Variants of a minibinder against a STAS/SEC14 domain-containing protein

Our target was a STAS/SEC14 domain-containing protein from Flavobacteriaceae.

Target sequence: MGLFHFYDIGNTDVYVFDDFLIKQVKEGAFINDEETELFVEIIKKHFDNKNFAFISNRINSYSVNPLVYTAAEKLPNLVAFAVITVDEKMREISIFENKFHNRPFNTFDNLSDAIYWVSEIIKDKNKTKSSDFLVD

Starting minibinder: SYAYLVAYLGFKYIKGSLTERQLRRRIRESPASIEELEEVLEHFRGFDSSGFSEEQKRKLRKVIEILEEEIERRKRAQ

A model of the two together, with the target as the first chain:
Amino acid sequence: MGLFHFYDIGNTDVYVFDDFLIKQVKEGAFINDEETELFVEIIKKHFDNKNFAFISNRINSYSVNPLVYTAAEKLPNLVAFAVITVDEKMREISIFENKFHNRPFNTFDNLSDAIYWVSEIIKDKNKTKSSDFLVD
Amino acid sequence: SYAYLVAYLGFKYIKGSLTERQLRRRIRESPASIEELEEVLEHFRGFDSSGFSEEQKRKLRKVIEILEEEIERRKRAQ
């Protein structure tokens, strides 16, 4: 399995790395149940048995089905969620959408800061499980 | 690691979200080390492009070329 993977699942580009993915929705898109299922399948393919983070790059305007987050939010190995936006309204919406979850959440205006932040969270989570690497 | 940022830029170029000039500039200015650039180069060399259009395959070859050129430039400057 290579270090980098890329998926075009219709209205969404998914960039998969070792411990995190970046999701970027195309301008004007509406995210439906079929794309949600494909997205969850990609996550399970690459991050089964290890902690991962989800970076949502929201530089484009798009409509989000609230149900999109429900399946991914139930995954026990999602340890951090980051949103990239320069739009204050989108930032406020993102904060509201994540208010009721018990996992680390943050917003950023650039990809570099988001990657650094999620990487530190993943390191911390993996240290607490260093002797128990997701025993099957 | 800055390798992930360089890889992301390569994919953005392949998808048409960056021009060749923008990609070259971003890689030239990248704080990635020579070793990190070499890591990205090897991953693009081994990348399974069977799902790419012919234009995307040409752009993948260009990403590889740009990384090779920048790595050589930095090595010559050492």
């Amino acid at each position: 399995m290579g270090l980098f993977h890329f998926y075009d699942i219709g209205n969404t580009d998914v960039y998969v790395f070792d411990d995190f993915l970046i999701k970027q929705v195309k301008e004007g898109a509406f995210i439906n149940d079929e794309e949600t299922e494909l997205f969850v399948e990609i996550i399970k393919k690459h991050f089964d048995n290890k902690n991962f983070a989800f970076i949502s790059n929201r530089i484009n305007s798009y409509s989000v089905n609230p149900l999109v987050y429900t399946a991914a939010e139930k995954l026990p190995n999602l340890v951090a969620f980051a949103v990239i936006t320069v739009d204050e309204k989108m930032r406020e919406i993102s904060i509201f959408e994540n208010k009721f979850h018990n996992r680390p959440f943050n917003t950023f205006d650039n990809l570099s800061d988001a990657i650094y932040w999620v990487s530190e969270i993943i390191k911390d989570k993996n240290k607490t499980k260093s002797s128990d690497f997701l025993v099957d | 690691s800055y390798a992930y940022l360089v890889a992301y830029l390569g994919f953005k170029y392949i998808k048409g979200s960056l021009t060749e000039r923008q990609l070259r500039r971003r890689i030239r200015e990248s704080p990635a080390s020579i070793e990190e650039l070499e890591e990205v180069l090897e991953h693009f060399r081994g990348f399974d492009s069977s799902g790419f259009s012919e234009e995307q395959k040409r752009k993948l070859r260009k990403v590889i070329e740009i990384l090779e050129e920048e790595i050589e430039r930095r090595k010559r400057a050492q």

All the structures and binding effects here were predicted rather than measured, and they may be mistaken.

We begin with L5V, in the binder's first helix, which was predicted to be deleterious. The leucine had rested against L111, S112 and I115 on a target helix. Valine is also hydrophobic, but it is shorter and less at home in a helix, so reach or helix stability may have suffered. The variant could not be placed reliably on the target, and the starting design remained our baseline.

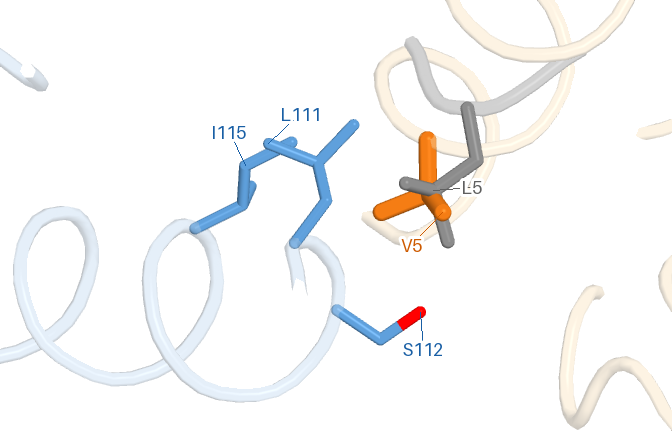
L5V beside target L111, S112 and I115, with the old side chain in gray, the new one in orange and target residues in blue. Each close-up shows one of several predicted models, with close polar atoms joined by dashes; some don't hold up in repeat predictions, and the text doesn't count them.

The second trial, Y8Q+V40F, was expected to reduce affinity. Binder Y8 had lain against target Y15, I22 and L111 while hydrogen bonding to Q24 and N57, and binder V40 had touched target F4. Glutamine gives up the aromatic ring, and phenylalanine needs more room than valine. Either could have mattered, and no dependable complex emerged to tell us more.

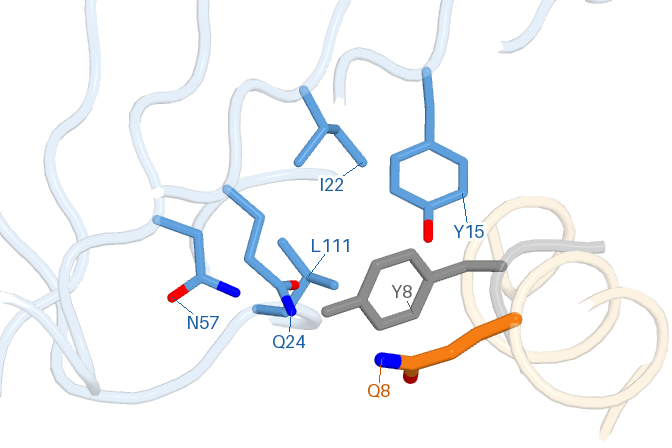
Y8Q with target Y15, I22, Q24, N57 and L111.

With K15T, predicted affinity fell. The binder's lysine had stretched along target F6 and formed salt bridges with D8 and D13, although it also came near the target's positive K26. The variant's binding position was uncertain, but a short, neutral threonine cannot form salt bridges and would probably struggle to reach that ring.

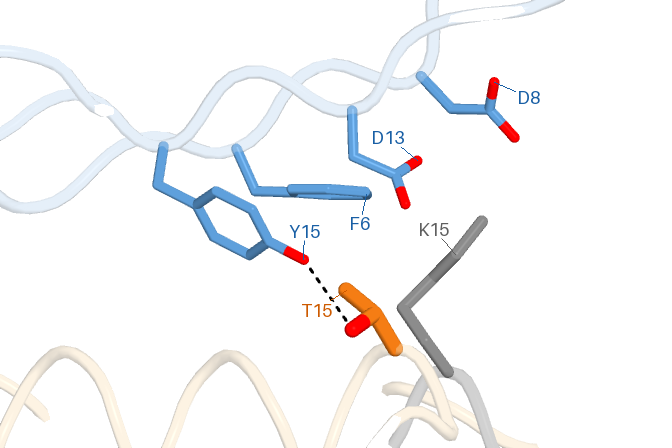
K15T with target F6, D8, D13 and Y15.

Next came Y4K+A7F, a predicted loss. Binder Y4 had sat among target F4, F17 and F20, with a hydrogen bond to D18, and binder A7 had tucked against target F4. Lysine may be a poor partner for that aromatic patch, or phenylalanine may overfill the alanine's space. Without a trustworthy structure, both ideas stayed guesses.

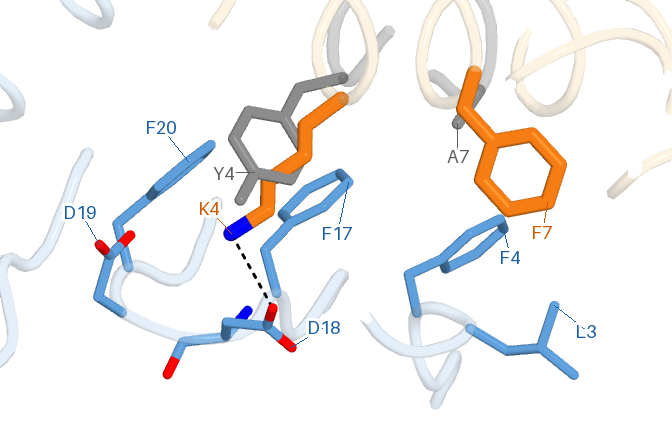
Y4K+A7F with target L3, F4, F17, D18, D19 and F20.

The fifth trial, K12E+H43M, was expected to enhance affinity greatly. Binder K12 had had no consistent partner, whereas the glutamate hydrogen bonded to target Y15. In the binder's third helix, methionine kept the histidine's contact with target F4 and exchanged G2 for L3. Elsewhere, binder A3 and Y4 reached target M1, Y4 also met target I115, and binder K15 lost both its salt bridge to target D8 and its closeness to K26. A carboxylate suits a tyrosine hydroxyl, but this trial alone could not divide the credit. Both mutations entered the baseline.

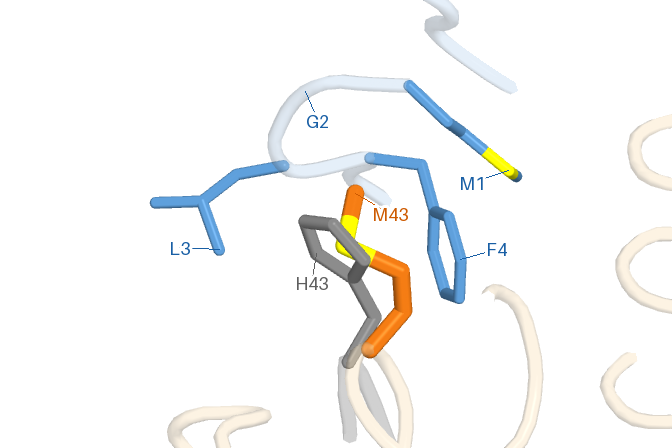
H43M with target M1, G2, L3 and F4.

On that background, E12P+F52Y brought a large predicted loss. Proline cannot reproduce the glutamate's bond to target Y15, and it tends to break helices. Binder F52, in a loop, had only grazed target F6. That made proline the likelier cause, though the mutations were not separated and the modelling gave no reliable complex.

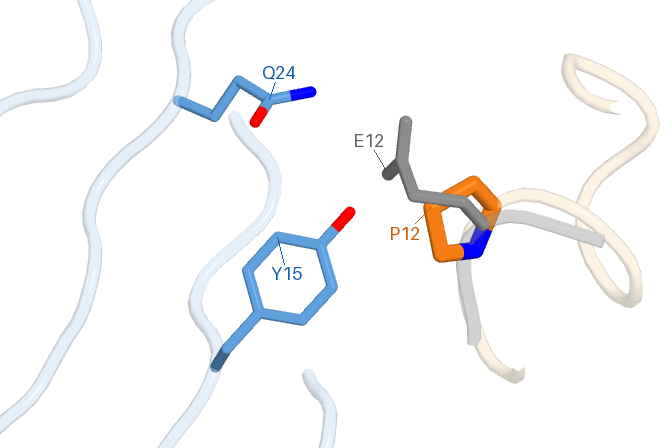
E12P laid onto the earlier design's pose, with target Y15 and Q24.

Predicted affinity fell steeply with E12S+F52I. Serine is uncharged and probably too short to reach target Y15 as the glutamate had, while isoleucine replaced the loop's ring near target F6. Again the binding arrangement was unresolved, and again a change at binder position 52 kept us from blaming position 12 alone.

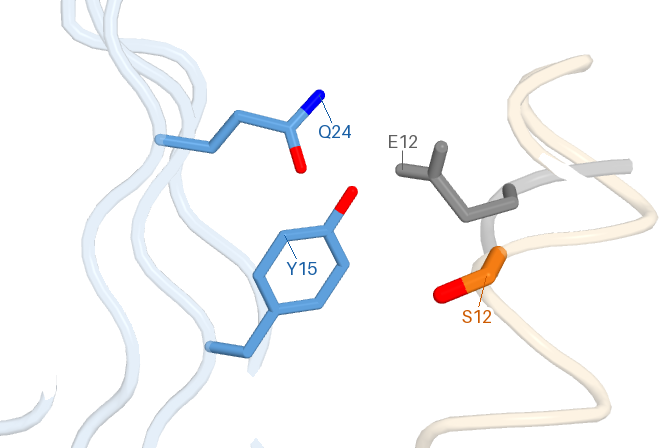
E12S with target Y15 and Q24.

The eighth trial, A7L, was predicted to be strongly deleterious. Alanine had touched target F4, and leucine reached both F4 and F17, while binder Y2 picked up target S112. However, binder M43 lost target F4, and binder Y4 no longer packed against target D18. The larger side chain may have wedged its neighbours away from a close fit, so a residue that touches more of the target need not help.

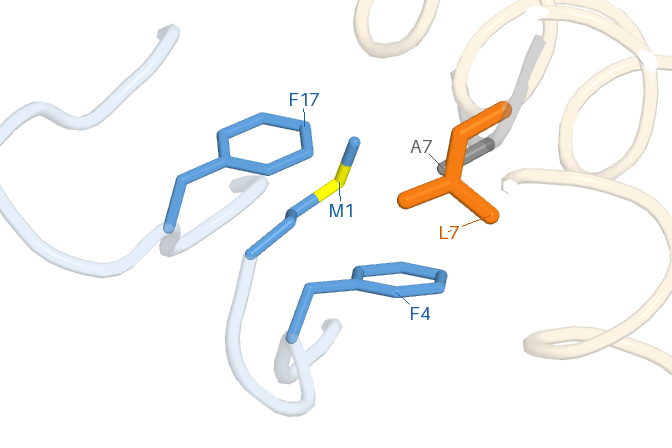
A7L with target M1, F4 and F17.

Then came L5V+M43H, and predicted affinity rose. Valine held on to target L111 and S112 but let go of I115. The restored histidine lay against target G2, L3 and F4 and hydrogen bonded to the backbone of L3, something methionine had not done. Binder Y4 and E39 also met target L3, while contacts with target M1 and the hydrogen bond to D18 disappeared. Both mutations were carried forward.

Remember that L5V alone had been a predicted loss. This new baseline differed from that first variant only by K12E, so the comparison isolated the glutamate as a predicted benefit.

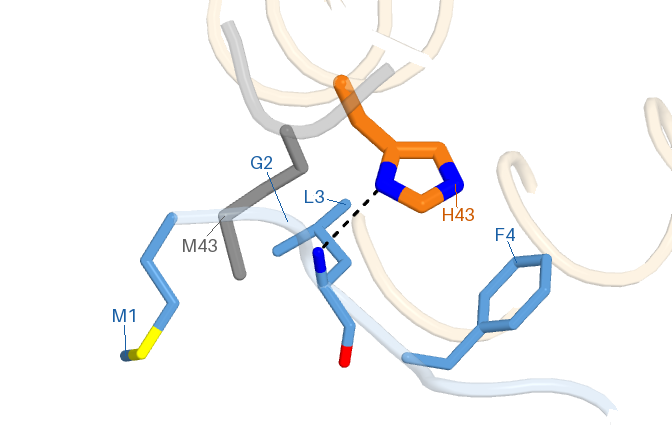
M43H with target M1, G2, L3 and F4.

The tenth trial, A3K, was predicted to be beneficial. Near the start of the binder's first helix, alanine had scarcely reached target L3. Lysine packed against it, while binder Y4 and E39 drew away from that residue. No salt bridge appeared, so the useful feature was probably the long hydrocarbon stem of lysine, which can cover a leucine and leave its charge in water. A3K joined the baseline.

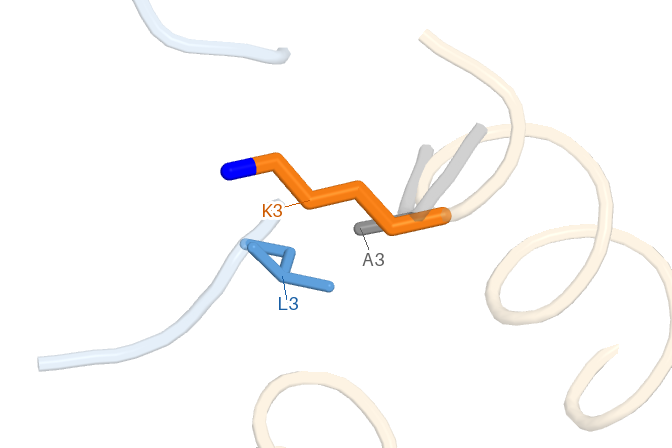
A3K with target L3.

Y8Q+H43F was expected to reduce affinity sharply. Binder Y8 had packed against target Y15, Q24 and L111 and hydrogen bonded to Q24 and N57, a combination that glutamine is unlikely to match. At binder position 43, phenylalanine keeps a ring but lacks the nitrogens for bonding to the backbone of target L3. No convincing complex was found, and either change could have contributed.

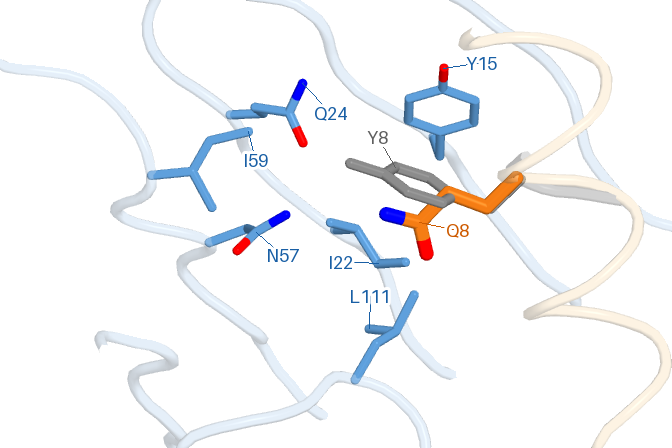
Y8Q laid onto the earlier design's pose, with target Y15, I22, Q24, N57, I59 and L111.

The twelfth trial, E12I, gave a large predicted loss. In this baseline, binder E12 hydrogen bonded to target Y15 and Q24, despite lying near the negative D13. Isoleucine merely brushed Y15. Some packing shifted, with binder Y8 trading target Q24 for I22, but the simplest reading was that a nonpolar side chain had left polar target groups without their partner.

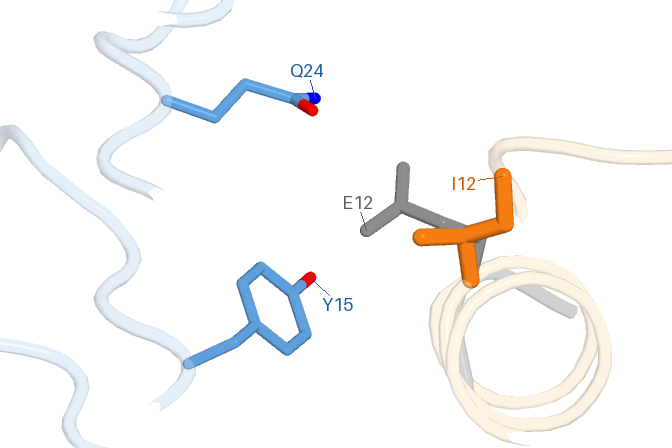
E12I with target Y15 and Q24.

With E12Q, predicted affinity fell a long way. Glutamine has almost the shape of glutamate, and it kept the hydrogen bond to target Y15, yet the bond to Q24 went, and binder Y8 again shifted its packing from target Q24 to I22. This suggested that the site favors a carboxylate, whose oxygens can both accept hydrogen bonds, over a neutral amide.

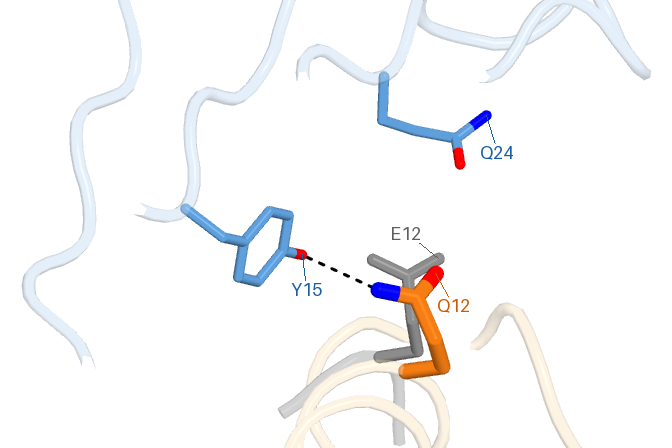
E12Q with target Y15 and Q24.

The fourteenth trial, F11I+F47Y, was predicted to be deleterious. Isoleucine touched the same target residues as binder F11, namely F4, F6 and Y15. In a binder loop, F47 had hardly met target F4, whereas tyrosine settled against it and hydrogen bonded to the backbone of F6. Binder K15 and H43 gained hydrogen bonds too. These contacts did not explain the result, though a branched side chain may fit the aromatic cluster less well than a flat ring.

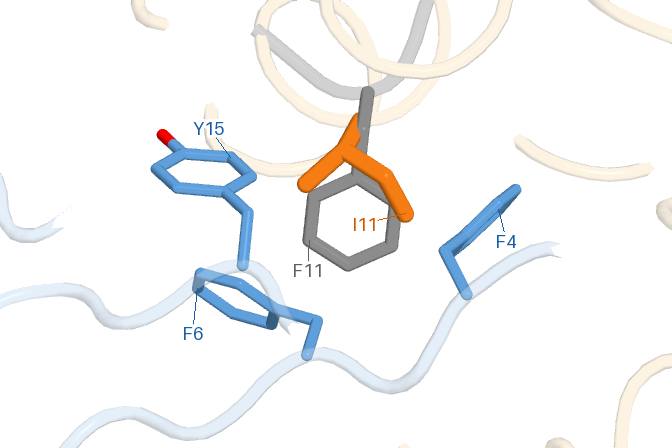
F11I with target F4, F6 and Y15.

F11L+F47Y was likewise expected to reduce affinity. Leucine retained target F4, F6 and Y15 as neighbours, binder Y47 again bonded to the target backbone, and binder F44 gained contact with target F4. Leucine suits helices better than isoleucine, so poor helix formation seemed an unlikely common cause. The missing ring or the shared F47Y could have accounted for both results.

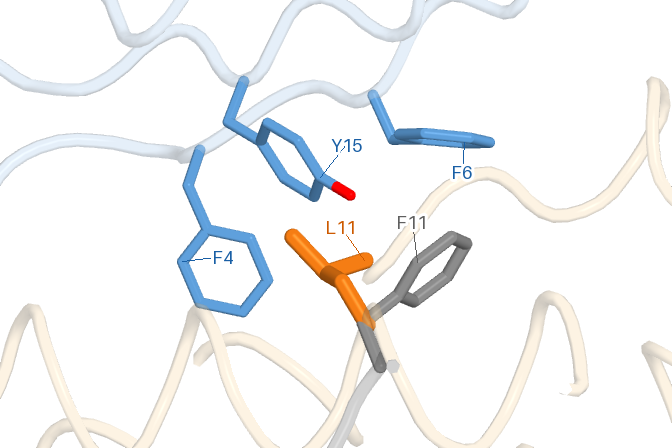
F11L with target F4, F6 and Y15.

For Y8R+E39I, the predicted loss was large. Arginine put a flexible, charged side chain where the binder's tyrosine had fitted between target Y15 and L111 and bonded to Q24 and N57. Binder E39, in the third helix, had only skimmed target L3. Losing the tyrosine seemed the more probable cause, but the mutations came together and the variant's placement was uncertain.

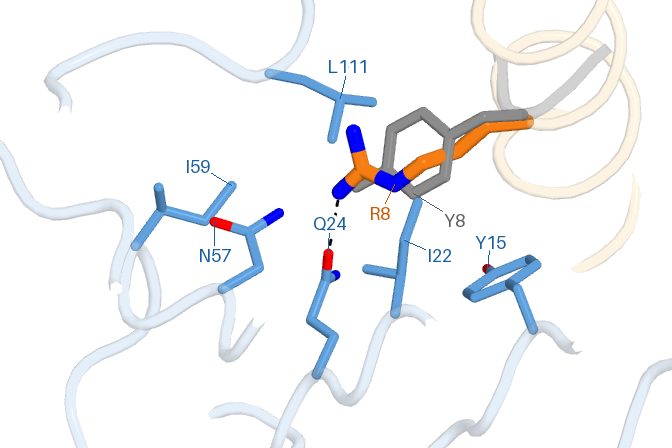
Y8R with target Y15, I22, Q24, N57, I59 and L111.

In the seventeenth trial, V5E+F11Y, predicted affinity fell. Glutamate stayed against target L111 and replaced the valine's packing on S112 with a hydrogen bond. Tyrosine kept the phenylalanine's contacts with target F4, F6 and Y15, and binder Y2 gained target S112. The contacts offered no clear reason, although both mutations brought polar groups toward hydrophobic surfaces, where shedding water can be costly.

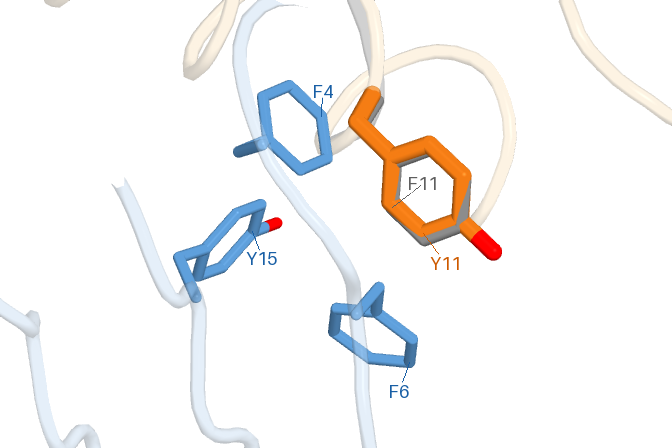
F11Y with target F4, F6 and Y15.

The best design overall was therefore the baseline from the tenth trial. It carried A3K+L5V+K12E, with histidine back at position 43, and it represented a large predicted gain over the start, with a confidently modelled interface.

Final minibinder: SYKYVVAYLGFEYIKGSLTERQLRRRIRESPASIEELEEVLEHFRGFDSSGFSEEQKRKLRKVIEILEEEIERRKRAQ

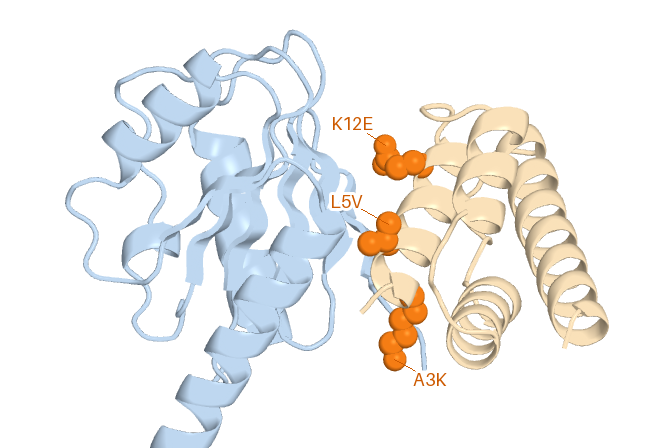
The whole final complex, with the target in pale blue, the binder in pale orange and the side chains that differ from the start as orange spheres.

So what did this target want from a binder? The predictions favored an interface carried mainly by the binder's first helix, and the clearest preference was for glutamate at position 12, hydrogen bonding to target Y15 and Q24. Along that helix they favored keeping the aromatic residues: Y4 against target F17, F20 and I115, Y8 bonding to target Q24 and N57, and F11 among target F4, F6 and Y15. Those aromatics were only ever changed alongside another mutation, so their individual importance was less certain.

The predictions also favored a small alanine at binder position 7, lysine at 3 to cover target L3, and lysine at 15 to pair with target D13. The best design had valines at 5 and 40 against target leucines, and histidine at 43 bonding to the target backbone. The changes to avoid, on these predictions, were replacing binder E12, even with glutamine, enlarging A7, shortening K15 and giving up the rings of the first helix.